The target is VapC, an archaeal ribonuclease; the sequence used here may cover just one domain of the protein. The site spans helices and adjoining loops, where a cluster of aromatic side chains lies beside several lysines and glutamates.

Target sequence: MKGKESKLLDSSAWLSYFFGESKKIQAMVESEQLLYTSVISLFEIKRKFLREGIKDGSAALEFIKERSIVVELDEKIAEKAAAISVQKKLHAIDALIYATAIDSNAVLITGDRDFEGIDHAVVIK

The binder is a nanobody of 119 residues, starting as: EVQLLESGGGLVQPGGSLRLSCAASGRTSNIKIQAWFRQAPGKERELVSEIFFPAITAYADSVKGRFTISRDNSKNTLYLQMNSLKPEDTAVYYCNAGSYRSGRLEFYWGQGTLVTVSS

Co-folded model of the target and the binder:
């Protein structure tokens, strides 16, 4: 029996939602779908706001925490990500986020073209 | 290239109401995040409220239930409805806009409008 497919949005997908850049991502976020977020994506988004201005991104981060399940980085995900990084030639952060999606039985939703052609990842343009 | 002009500040008694407006001009099509900040004498500037696409809002705890942020896209104008005003709300209120372009945020500020809440 197939369960309903879950999705994990990375920082690029969340930013696309907040800036109204993708109708597909908007439909996902505004639906009843179960969504996951890596804790690493919270770091990336907060850092981006801090680098670009005096706002710390707290409204965006609060929304993500309320709308999705934030998945913490543990030993299992870290070790899986190391193997994935080598096997799929992904940078460390990308491998950690991808491993989080796999561990959560979720499809990674991303705007990052580095994930094109990688299974269990959907690149939204 | 974005200019922000606040209006609607003034003197009001405790319990009163004011509506602040912030008219945006220039290259407004890239504005994606808008906010109100305030700065009371001797204090650091603080975020009061912000609004993201499509209608995600956030408020400082001190103003929740009393202040409402909104925008009118046809007029490129951001509003702050302030009800049940307290002396602690006395501050210069600043409009803030974030322009998002090519993955980069750039923030613009208005000159501020003074709100004084005094009996």
């Amino acid at each position: 029996m197939k369960g309903k497919e879950s999705k994990l949005l990375d920082s690029s997908a969340w930013l696309s939602y907040f800036f109204g850049e993708s109708k597909k991502i908007q439909a996902m976020v505004e639906s009843e779908q179960l969504l996951y977020t890596s804790v690493i994506s919270l770091f990336e988004i907060k850092r981006k706001f801090l680098r670009e201005g005096i706002k710390d991104g707290s409204a965006a981060l609060e929304f993500i925490k309320e709308r999705s399940i934030v998945v913490e980085l543990d030993e299992k995900i870290a070790e899986k990500a190391a193997a994935i990084s080598v096997q799929k030639k992904l940078h460390a952060i990308d491998a950690l986020i991808y491993a989080t999606a796999i561990d959560s039985n979720a499809v990674l939703i991303t705007g990052d073209r580095d994930f094109e052609g990688i299974d269990h990842a959907v690149v939204i343009k | 290239e974005v200019q922000l002009l606040e209006s609607g500040g003034g003197l009001v008694q405790p319990g009163g109401s004011l509506r602040l407006s912030c008219a945006a001009s220039g290259r407004t099509s890239n504005i994606k995040i808008q906010a109100w900040f305030r700065q009371a004498p001797g204090k650091e500037r603080e975020l009061v409220s912000e609004i993201f696409f499509p209608a995600i809002t956030a408020y400082a705890d001190s103003v929740k239930g009393r202040f409402t942020i909104s925008r009118d896209n046809s007029k490129n104008t951001l509003y702050l409805q302030m009800n049940s005003l307290k002396p602690e709300d006395t501050a210069v209120y600043y409009c803030n806009a974030g322009s998002y372009r090519s993955g980069r945020l750039e923030f613009y500020w208005g000159q501020g409008t003074l709100v004084t809440v005094s009996s």

Numbering runs sequentially along each chain, without an antibody scheme, and all mutations are in the nanobody. Nothing here rests on measurement: every structure and every effect is predicted.

The first mutant combines Gly103→Glu and Arg104→Tyr in CDR3. Relative to the starting design, the pair is predicted to disfavor complex formation. Nanobody Gly103 hydrogen-bonds through its backbone to target Lys48, while its neighbor Arg104 has no lasting contact. Glutamate might seem a natural partner for lysine, but the loop may depend on glycine's backbone freedom. The mutant cannot be placed reliably on the target, so the cause stays open, and the starting sequence remains the working design.

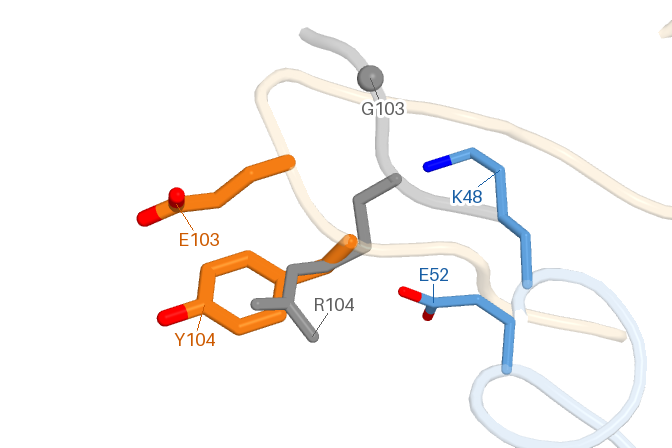
Gly103→Glu and Arg104→Tyr overlaid on the earlier pose, with old side chains in gray, new ones in orange, and target Lys48 and Glu52 in blue. Only one of the repeated predictions is pictured each time, with dashes for its possible hydrogen bonds; some don't hold up in repeat predictions, and the text doesn't count them.

Judged against the working design, Glu50→Ser with Phe53→Ile confers diminished predicted binding. In CDR2, Glu50 forms a salt bridge with target Lys55 and a hydrogen bond to the backbone of target Ala59, while Phe53 rests against target Gly20 and Gln26. The mutant has no dependable pose. A short, neutral serine probably cannot replace glutamate's polar contacts, though either mutation could contribute.

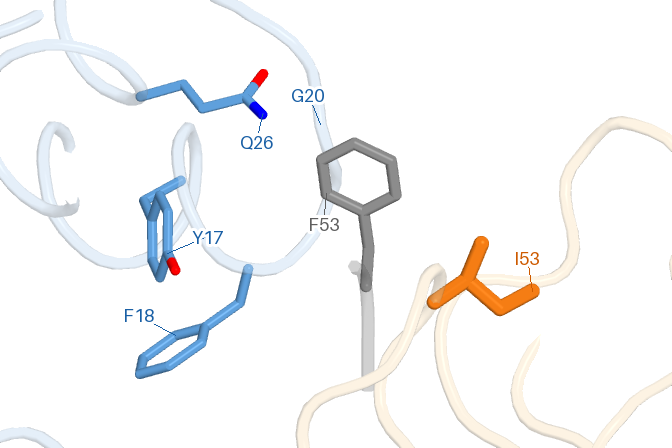
Phe53→Ile overlaid on the earlier pose, near target Tyr17, Phe18, Gly20 and Gln26.

Against the working design, Gln34→Met with Pro54→Gly likely loses on modelled binding. Gln34 in CDR1 has no consistent partner, and Pro54 in CDR2 lies against target Tyr17. Glycine removes that contact surface and may loosen the loop, but the mutant's placement is too uncertain to confirm this.

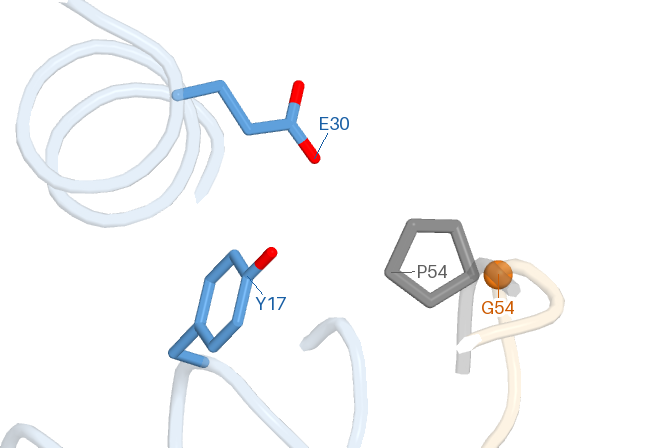
Pro54→Gly with target Tyr17 and Glu30.

Carrying Arg104→Thr and Leu105→Asn, the computed complex appears less stable than that of the working design. Of these CDR3 residues, only Leu105 steadily engages the target, at Phe19 and Phe49. No clear binding geometry emerges for the mutant. The likelier culprit is asparagine, whose polar amide is a poor match for two phenyl rings.

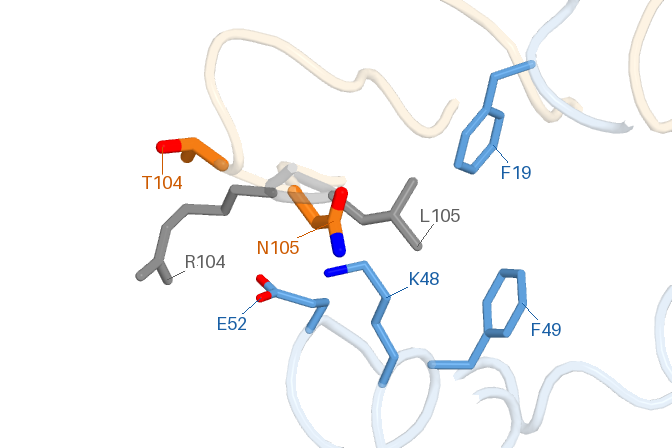
Leu105→Asn and Arg104→Thr overlaid on the earlier pose, with target Phe19, Lys48, Phe49 and Glu52.

Between the working design and the mutant with Phe53→Arg and Ile56→Val, the better predicted binder is the mutant. Where Phe53 touched target Gly20 and Gln26, arginine lies along target Tyr17 and Phe18, hydrogen-bonds to the backbone of that tyrosine and forms a salt bridge with target Glu30. Its long stem and charged tip plausibly suit an aromatic patch with a polar rim. The smaller valine keeps target Phe18 and Phe63 and trades Tyr17 for Ala59.

The pose also shifts: nanobody Phe52 gains target Phe19, nanobody Ile33 moves from that ring to target Ile54, and nanobody Leu105 leaves target Phe49. Credit cannot be divided between the two CDR2 mutations, and both enter the working design.

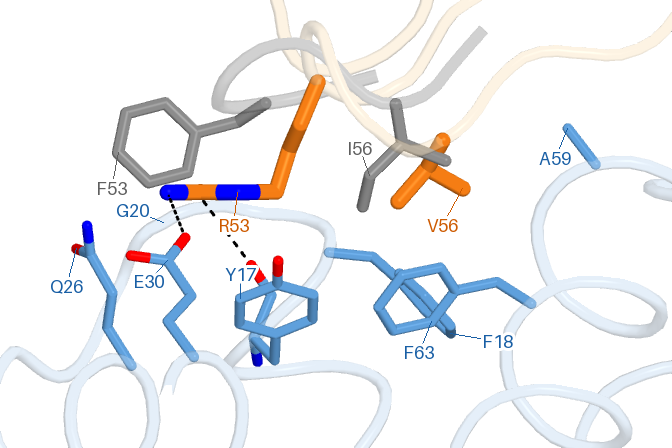
Phe53→Arg and Ile56→Val among target Tyr17, Phe18, Gly20, Gln26, Glu30, Ala59 and Phe63.

Relative to this working design, Ile31→Phe with Leu105→Phe seems to leave predicted complex formation about the same. CDR1 position 31 makes no stable contact with either side chain. Leu105 touches target Glu52 and Ile54, whereas phenylalanine reaches target Leu15, Phe19 and Phe49 in a shifted pose. Nanobody Glu44 gains a salt bridge to target Lys55, but nanobody Phe52 loses target Phe49, so gains and losses may cancel. Neither mutation is kept.

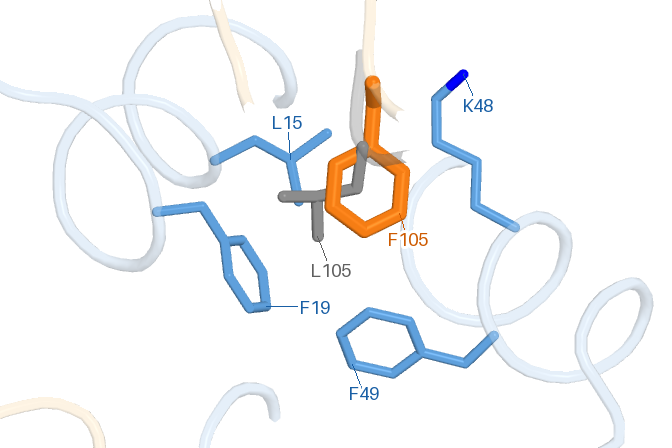
Leu105→Phe with target Leu15, Phe19, Lys48 and Phe49, the old binder overlaid on the new pose.

Judged against the working design, Arg53→Tyr with Tyr100→His is expected to diminish binding. The new tyrosine touches only target Gly20, giving up arginine's salt bridge, hydrogen bond and aromatic neighbors. In CDR3, histidine retains the contact with target Phe19 and adds a hydrogen bond to target Glu21. The pose moves as well, and the gains apparently fail to repay the loss of arginine.

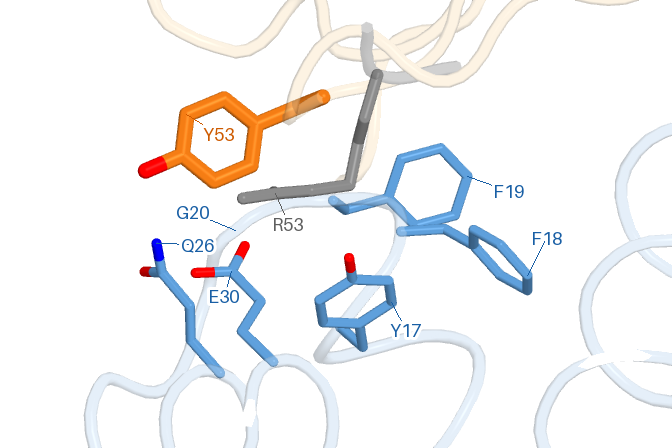
Arg53→Tyr with target Tyr17, Phe18, Phe19, Gly20, Gln26 and Glu30.

Against the working design, Glu50→Ser with Tyr100→Gly loses heavily on predicted binding. Nanobody Glu50 at this stage hydrogen-bonds to the backbone of target Ser58 and Ala59, and nanobody Tyr100 leans on target Phe19. The mutant finds no convincing pose. Shortening both side chains probably removes support from two loops at once.

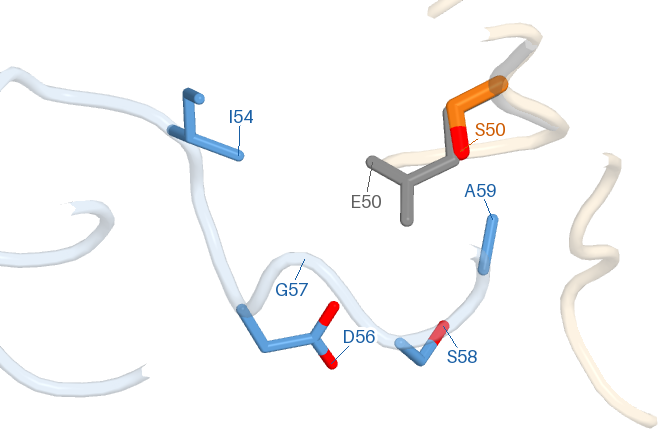
Glu50→Ser overlaid on the earlier pose, beside target Ile54, Asp56, Gly57, Ser58 and Ala59.

Carrying Leu105→Phe and Phe107→Gly, the modelled complex appears about as stable as that of the working design. The new phenylalanine keeps target Glu52 and Ile54, adds target Phe19 and Phe49, and hydrogen-bonds through its backbone to the glutamate. Nanobody Tyr100 also gains a hydrogen bond to target Lys48. Glycine, however, gives up Phe107's contacts with target Gly53 and Ile54. One CDR3 ring may be compensating for the other, and the working design stands.

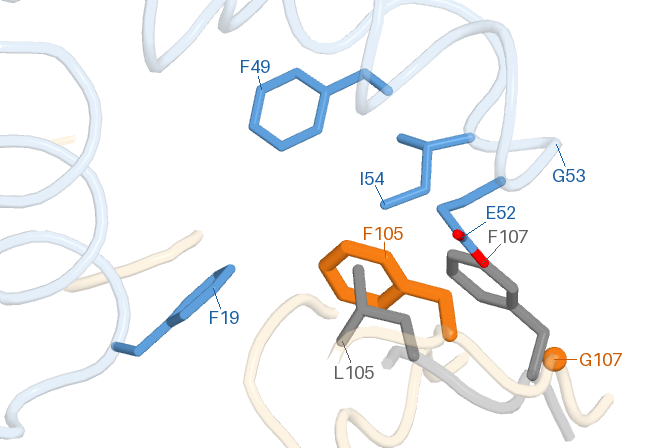
Leu105→Phe and Phe107→Gly with target Phe19, Phe49, Glu52, Gly53 and Ile54.

Between the working design and the mutant with Glu50→Tyr and Ala55→Ser, the better predicted binder is the working design, by a wide margin. Nanobody Ala55 only grazes target Phe63, whereas nanobody Glu50 fits against the target from Gly57 to Ala59. A bulky ring could crowd this stretch and forfeit its backbone hydrogen bonds, although there is no trustworthy mutant pose to check.

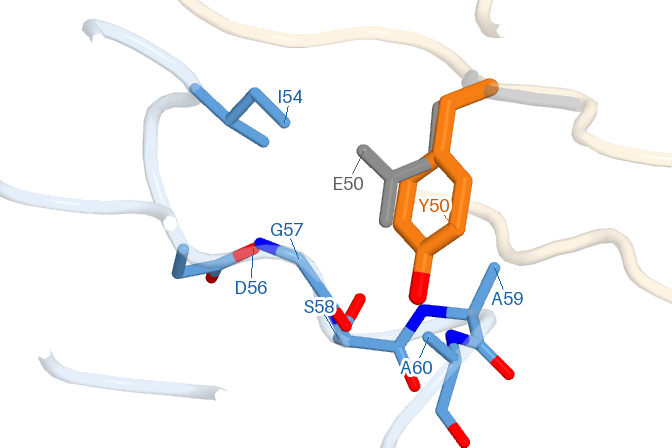
Glu50→Tyr overlaid on the earlier pose, with target Ile54 and Asp56 through Ala60.

Relative to the working design, Ala58→Gly with Leu105→Trp is predicted to favor complex formation. Tryptophan preserves leucine's contacts with target Glu52 and Ile54, reaches target Phe19 and hydrogen-bonds to the glutamate. An indole offers both a broad nonpolar face and an NH donor, which may suit this mixed surface. In CDR2, Ala58 touched target Ser58 and Ala59; glycine merely brushes the latter, while nanobody Phe52 gains target Gly57. Either mutation may contribute, and both join the working design.

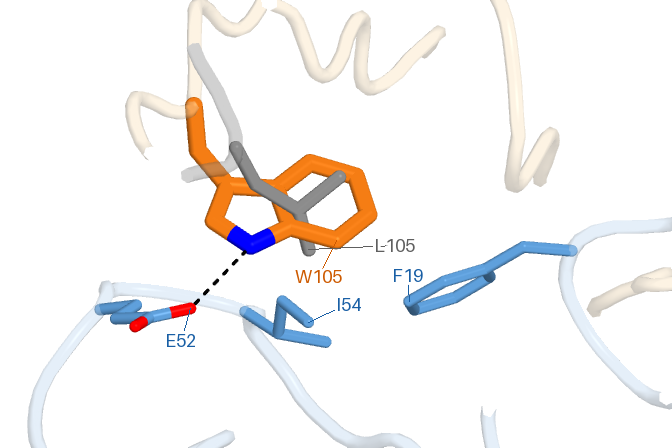
Leu105→Trp with target Phe19, Glu52 and Ile54.

Judged against the updated working design, Ile33→Tyr with Pro54→Ser confers essentially no change in predicted binding. In CDR1, tyrosine meets target Ile54 just as isoleucine does. Nanobody Pro54 has no regular contact by now, while serine touches target Tyr17 and Phe18 and forms a backbone-to-backbone hydrogen bond with the latter. Nanobody Arg53 switches its hydrogen bonding from the backbone of target Tyr17 to that of Phe18, and nanobody Phe52 loses target Gly57 and Ala59. These exchanges may balance, and the pair is not retained.

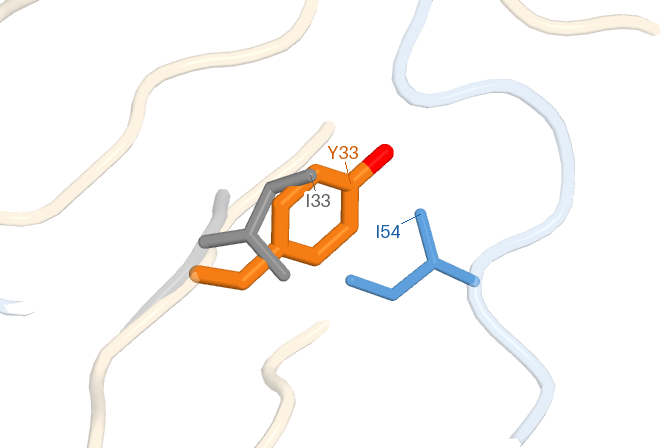
Ile33→Tyr beside target Ile54.

Against the working design, Ile33→Tyr with Phe107→Gly likely ties on computed binding. Tyrosine again finds only target Ile54, and glycine again relinquishes target Gly53 and Ile54. Nanobody Trp105 loses its hydrogen bond to target Glu52, but nanobody Tyr100 picks up target Phe19 and Lys48. The ring at position 107 seems dispensable when the rest of CDR3 can compensate. The working design is unchanged.

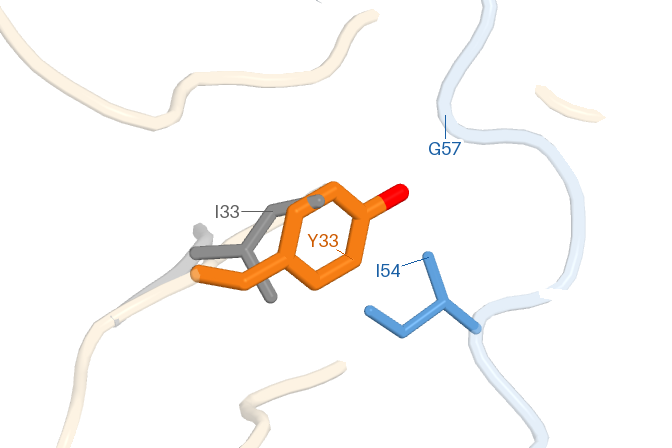
Ile33→Tyr with target Ile54 and Gly57.

Carrying Phe52→Met and Arg53→Lys, the predicted complex appears far less stable than that of the working design. Nanobody Phe52 spans target Phe18, Phe19, Phe49, Gly57, Ala59 and Ala60, of which methionine retains only Phe18 and Phe19. Lysine still lies along target Tyr17 and Phe18, but lacks arginine's hydrogen bonds to the target's Tyr17 backbone and Gln26, and its salt bridge to Glu30. Preserving hydrophobicity and charge is apparently insufficient; the flat ring, the branched guanidinium group or both seem to matter.

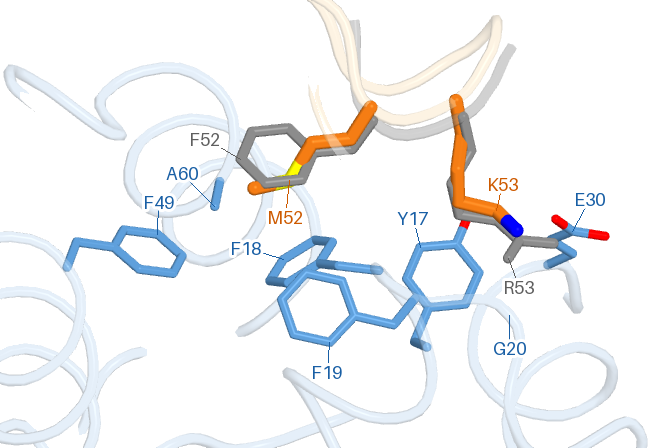
Phe52→Met and Arg53→Lys among target Tyr17, Phe18, Phe19, Gly20, Glu30, Phe49 and Ala60.

Between the working design and the mutant with Lys32→Val and Phe107→Ser, the working design is expected to be much the better binder. Lys32 in CDR1 lies against target Phe19 and hydrogen-bonds to its backbone; valine keeps only the packing. Serine loses target Gly53 and Ile54. Elsewhere, nanobody Phe52 leaves target Phe19 and nanobody Trp105 loses its hydrogen bond. Since glycine at position 107 is tolerated in two other mutants, suspicion falls on the loss of lysine, though no mutant isolates it.

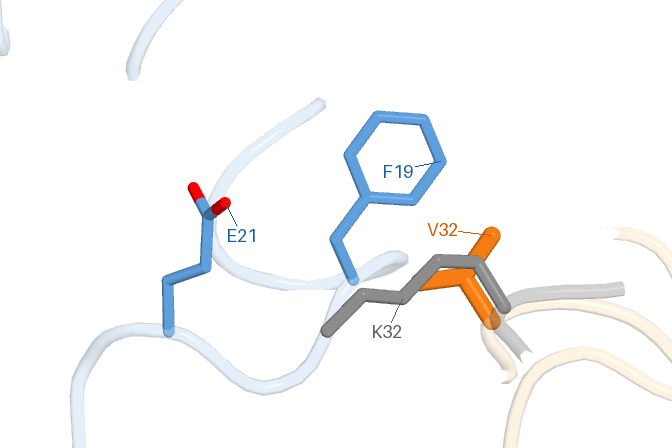
Lys32→Val with target Phe19 and Glu21.

Relative to the working design, Pro54→Ser with Thr57→Ala seems to favor complex formation in the prediction. Unlike the disengaged proline, serine again meets target Tyr17 and Phe18 and pairs with the latter's backbone. Replacing proline frees a backbone NH and relaxes the loop, which may allow this pairing. Nanobody position 57 only skims target Ala59, before and after.

The pose shifts, giving nanobody Lys32 a salt bridge to target Glu21 and separating nanobody Glu50 from the like-charged target Asp56. Because the same serine gives only a tie alongside Ile33→Tyr, the benefit may depend on its partner mutation and this repositioning. Both mutations pass into the working design.

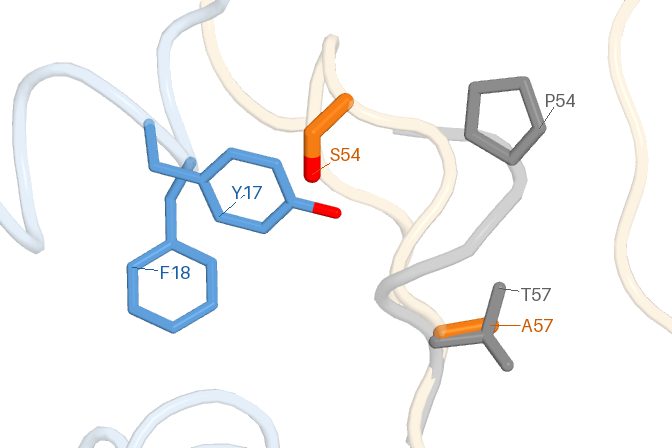
Pro54→Ser and Thr57→Ala with target Tyr17 and Phe18, the old binder overlaid on the new pose.

Judged against this working design, Phe52→Leu with Asn96→Val confers greatly diminished predicted binding. Nanobody Phe52 sits among target Phe18, Phe19, Phe49, Ala59 and Ala60, while Asn96 in CDR3 hydrogen-bonds to target Lys55. The mutant cannot be positioned with confidence. Leucine probably fills the aromatic cluster less well, and valine's side chain cannot form the hydrogen bond. Neither is kept.

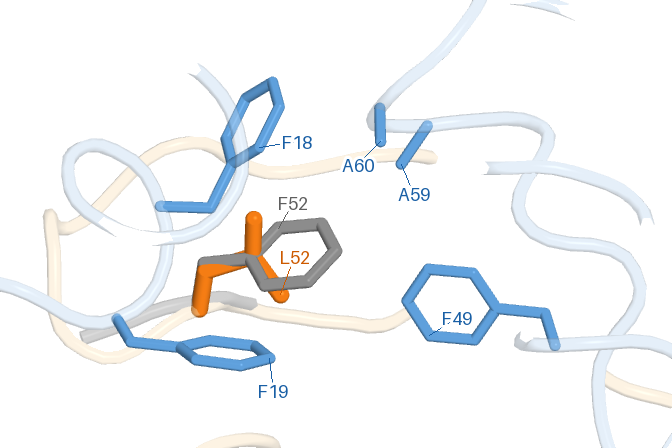
Phe52→Leu overlaid on the earlier pose, with target Phe18, Phe19, Phe49, Ala59 and Ala60.

The best design overall carries Phe53→Arg, Pro54→Ser, Ile56→Val, Thr57→Ala, Ala58→Gly and Leu105→Trp. It is predicted to bind far better than the starting nanobody, and its interface is modelled with confidence.

Final sequence: EVQLLESGGGLVQPGGSLRLSCAASGRTSNIKIQAWFRQAPGKERELVSEIFRSAVAGYADSVKGRFTISRDNSKNTLYLQMNSLKPEDTAVYYCNAGSYRSGRWEFYWGQGTLVTVSS

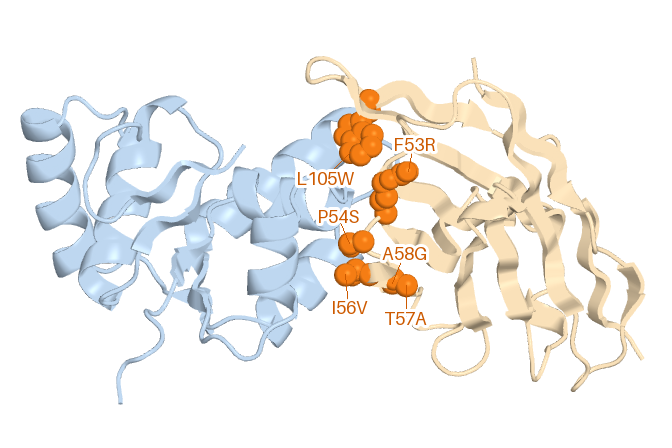
The whole final complex, with the target in pale blue, the binder in pale orange and the side chains that differ from the start as orange spheres.

For this target, the predictions favor a binder that covers the aromatic cluster and hydrogen-bonds around its edge. The center calls for rings: nanobody Phe52 and Trp105 share target Phe19 and Phe49, while nanobody Tyr100 links target Phe19 to Lys48. A compact hydrophobic residue, nanobody Val56, covers target Tyr17, Phe18 and Phe63. Arginine and serine are favored at nanobody positions 53 and 54, where both end up paired with the backbone of target Phe18; arginine's earlier salt bridge is absent from the final pose.

At the rim, the favored design sets its Lys32 against target Glu21, its Glu50 against the backbone of target Ala59 and its Asn96 against target Lys55. Its Phe37, Phe107 and Trp109 gather around target Ile54. Nanobody positions 31 and 33 appear to accept larger rings without benefit, and position 107 can tolerate glycine.

The predictions disfavor mutants with a nonaromatic residue at nanobody position 52, serine or tyrosine at 50, valine at 32, asparagine at 105, or lysine or tyrosine in place of Arg53. Every mutant carries two mutations, so each of these preferences for a single position remains an inference.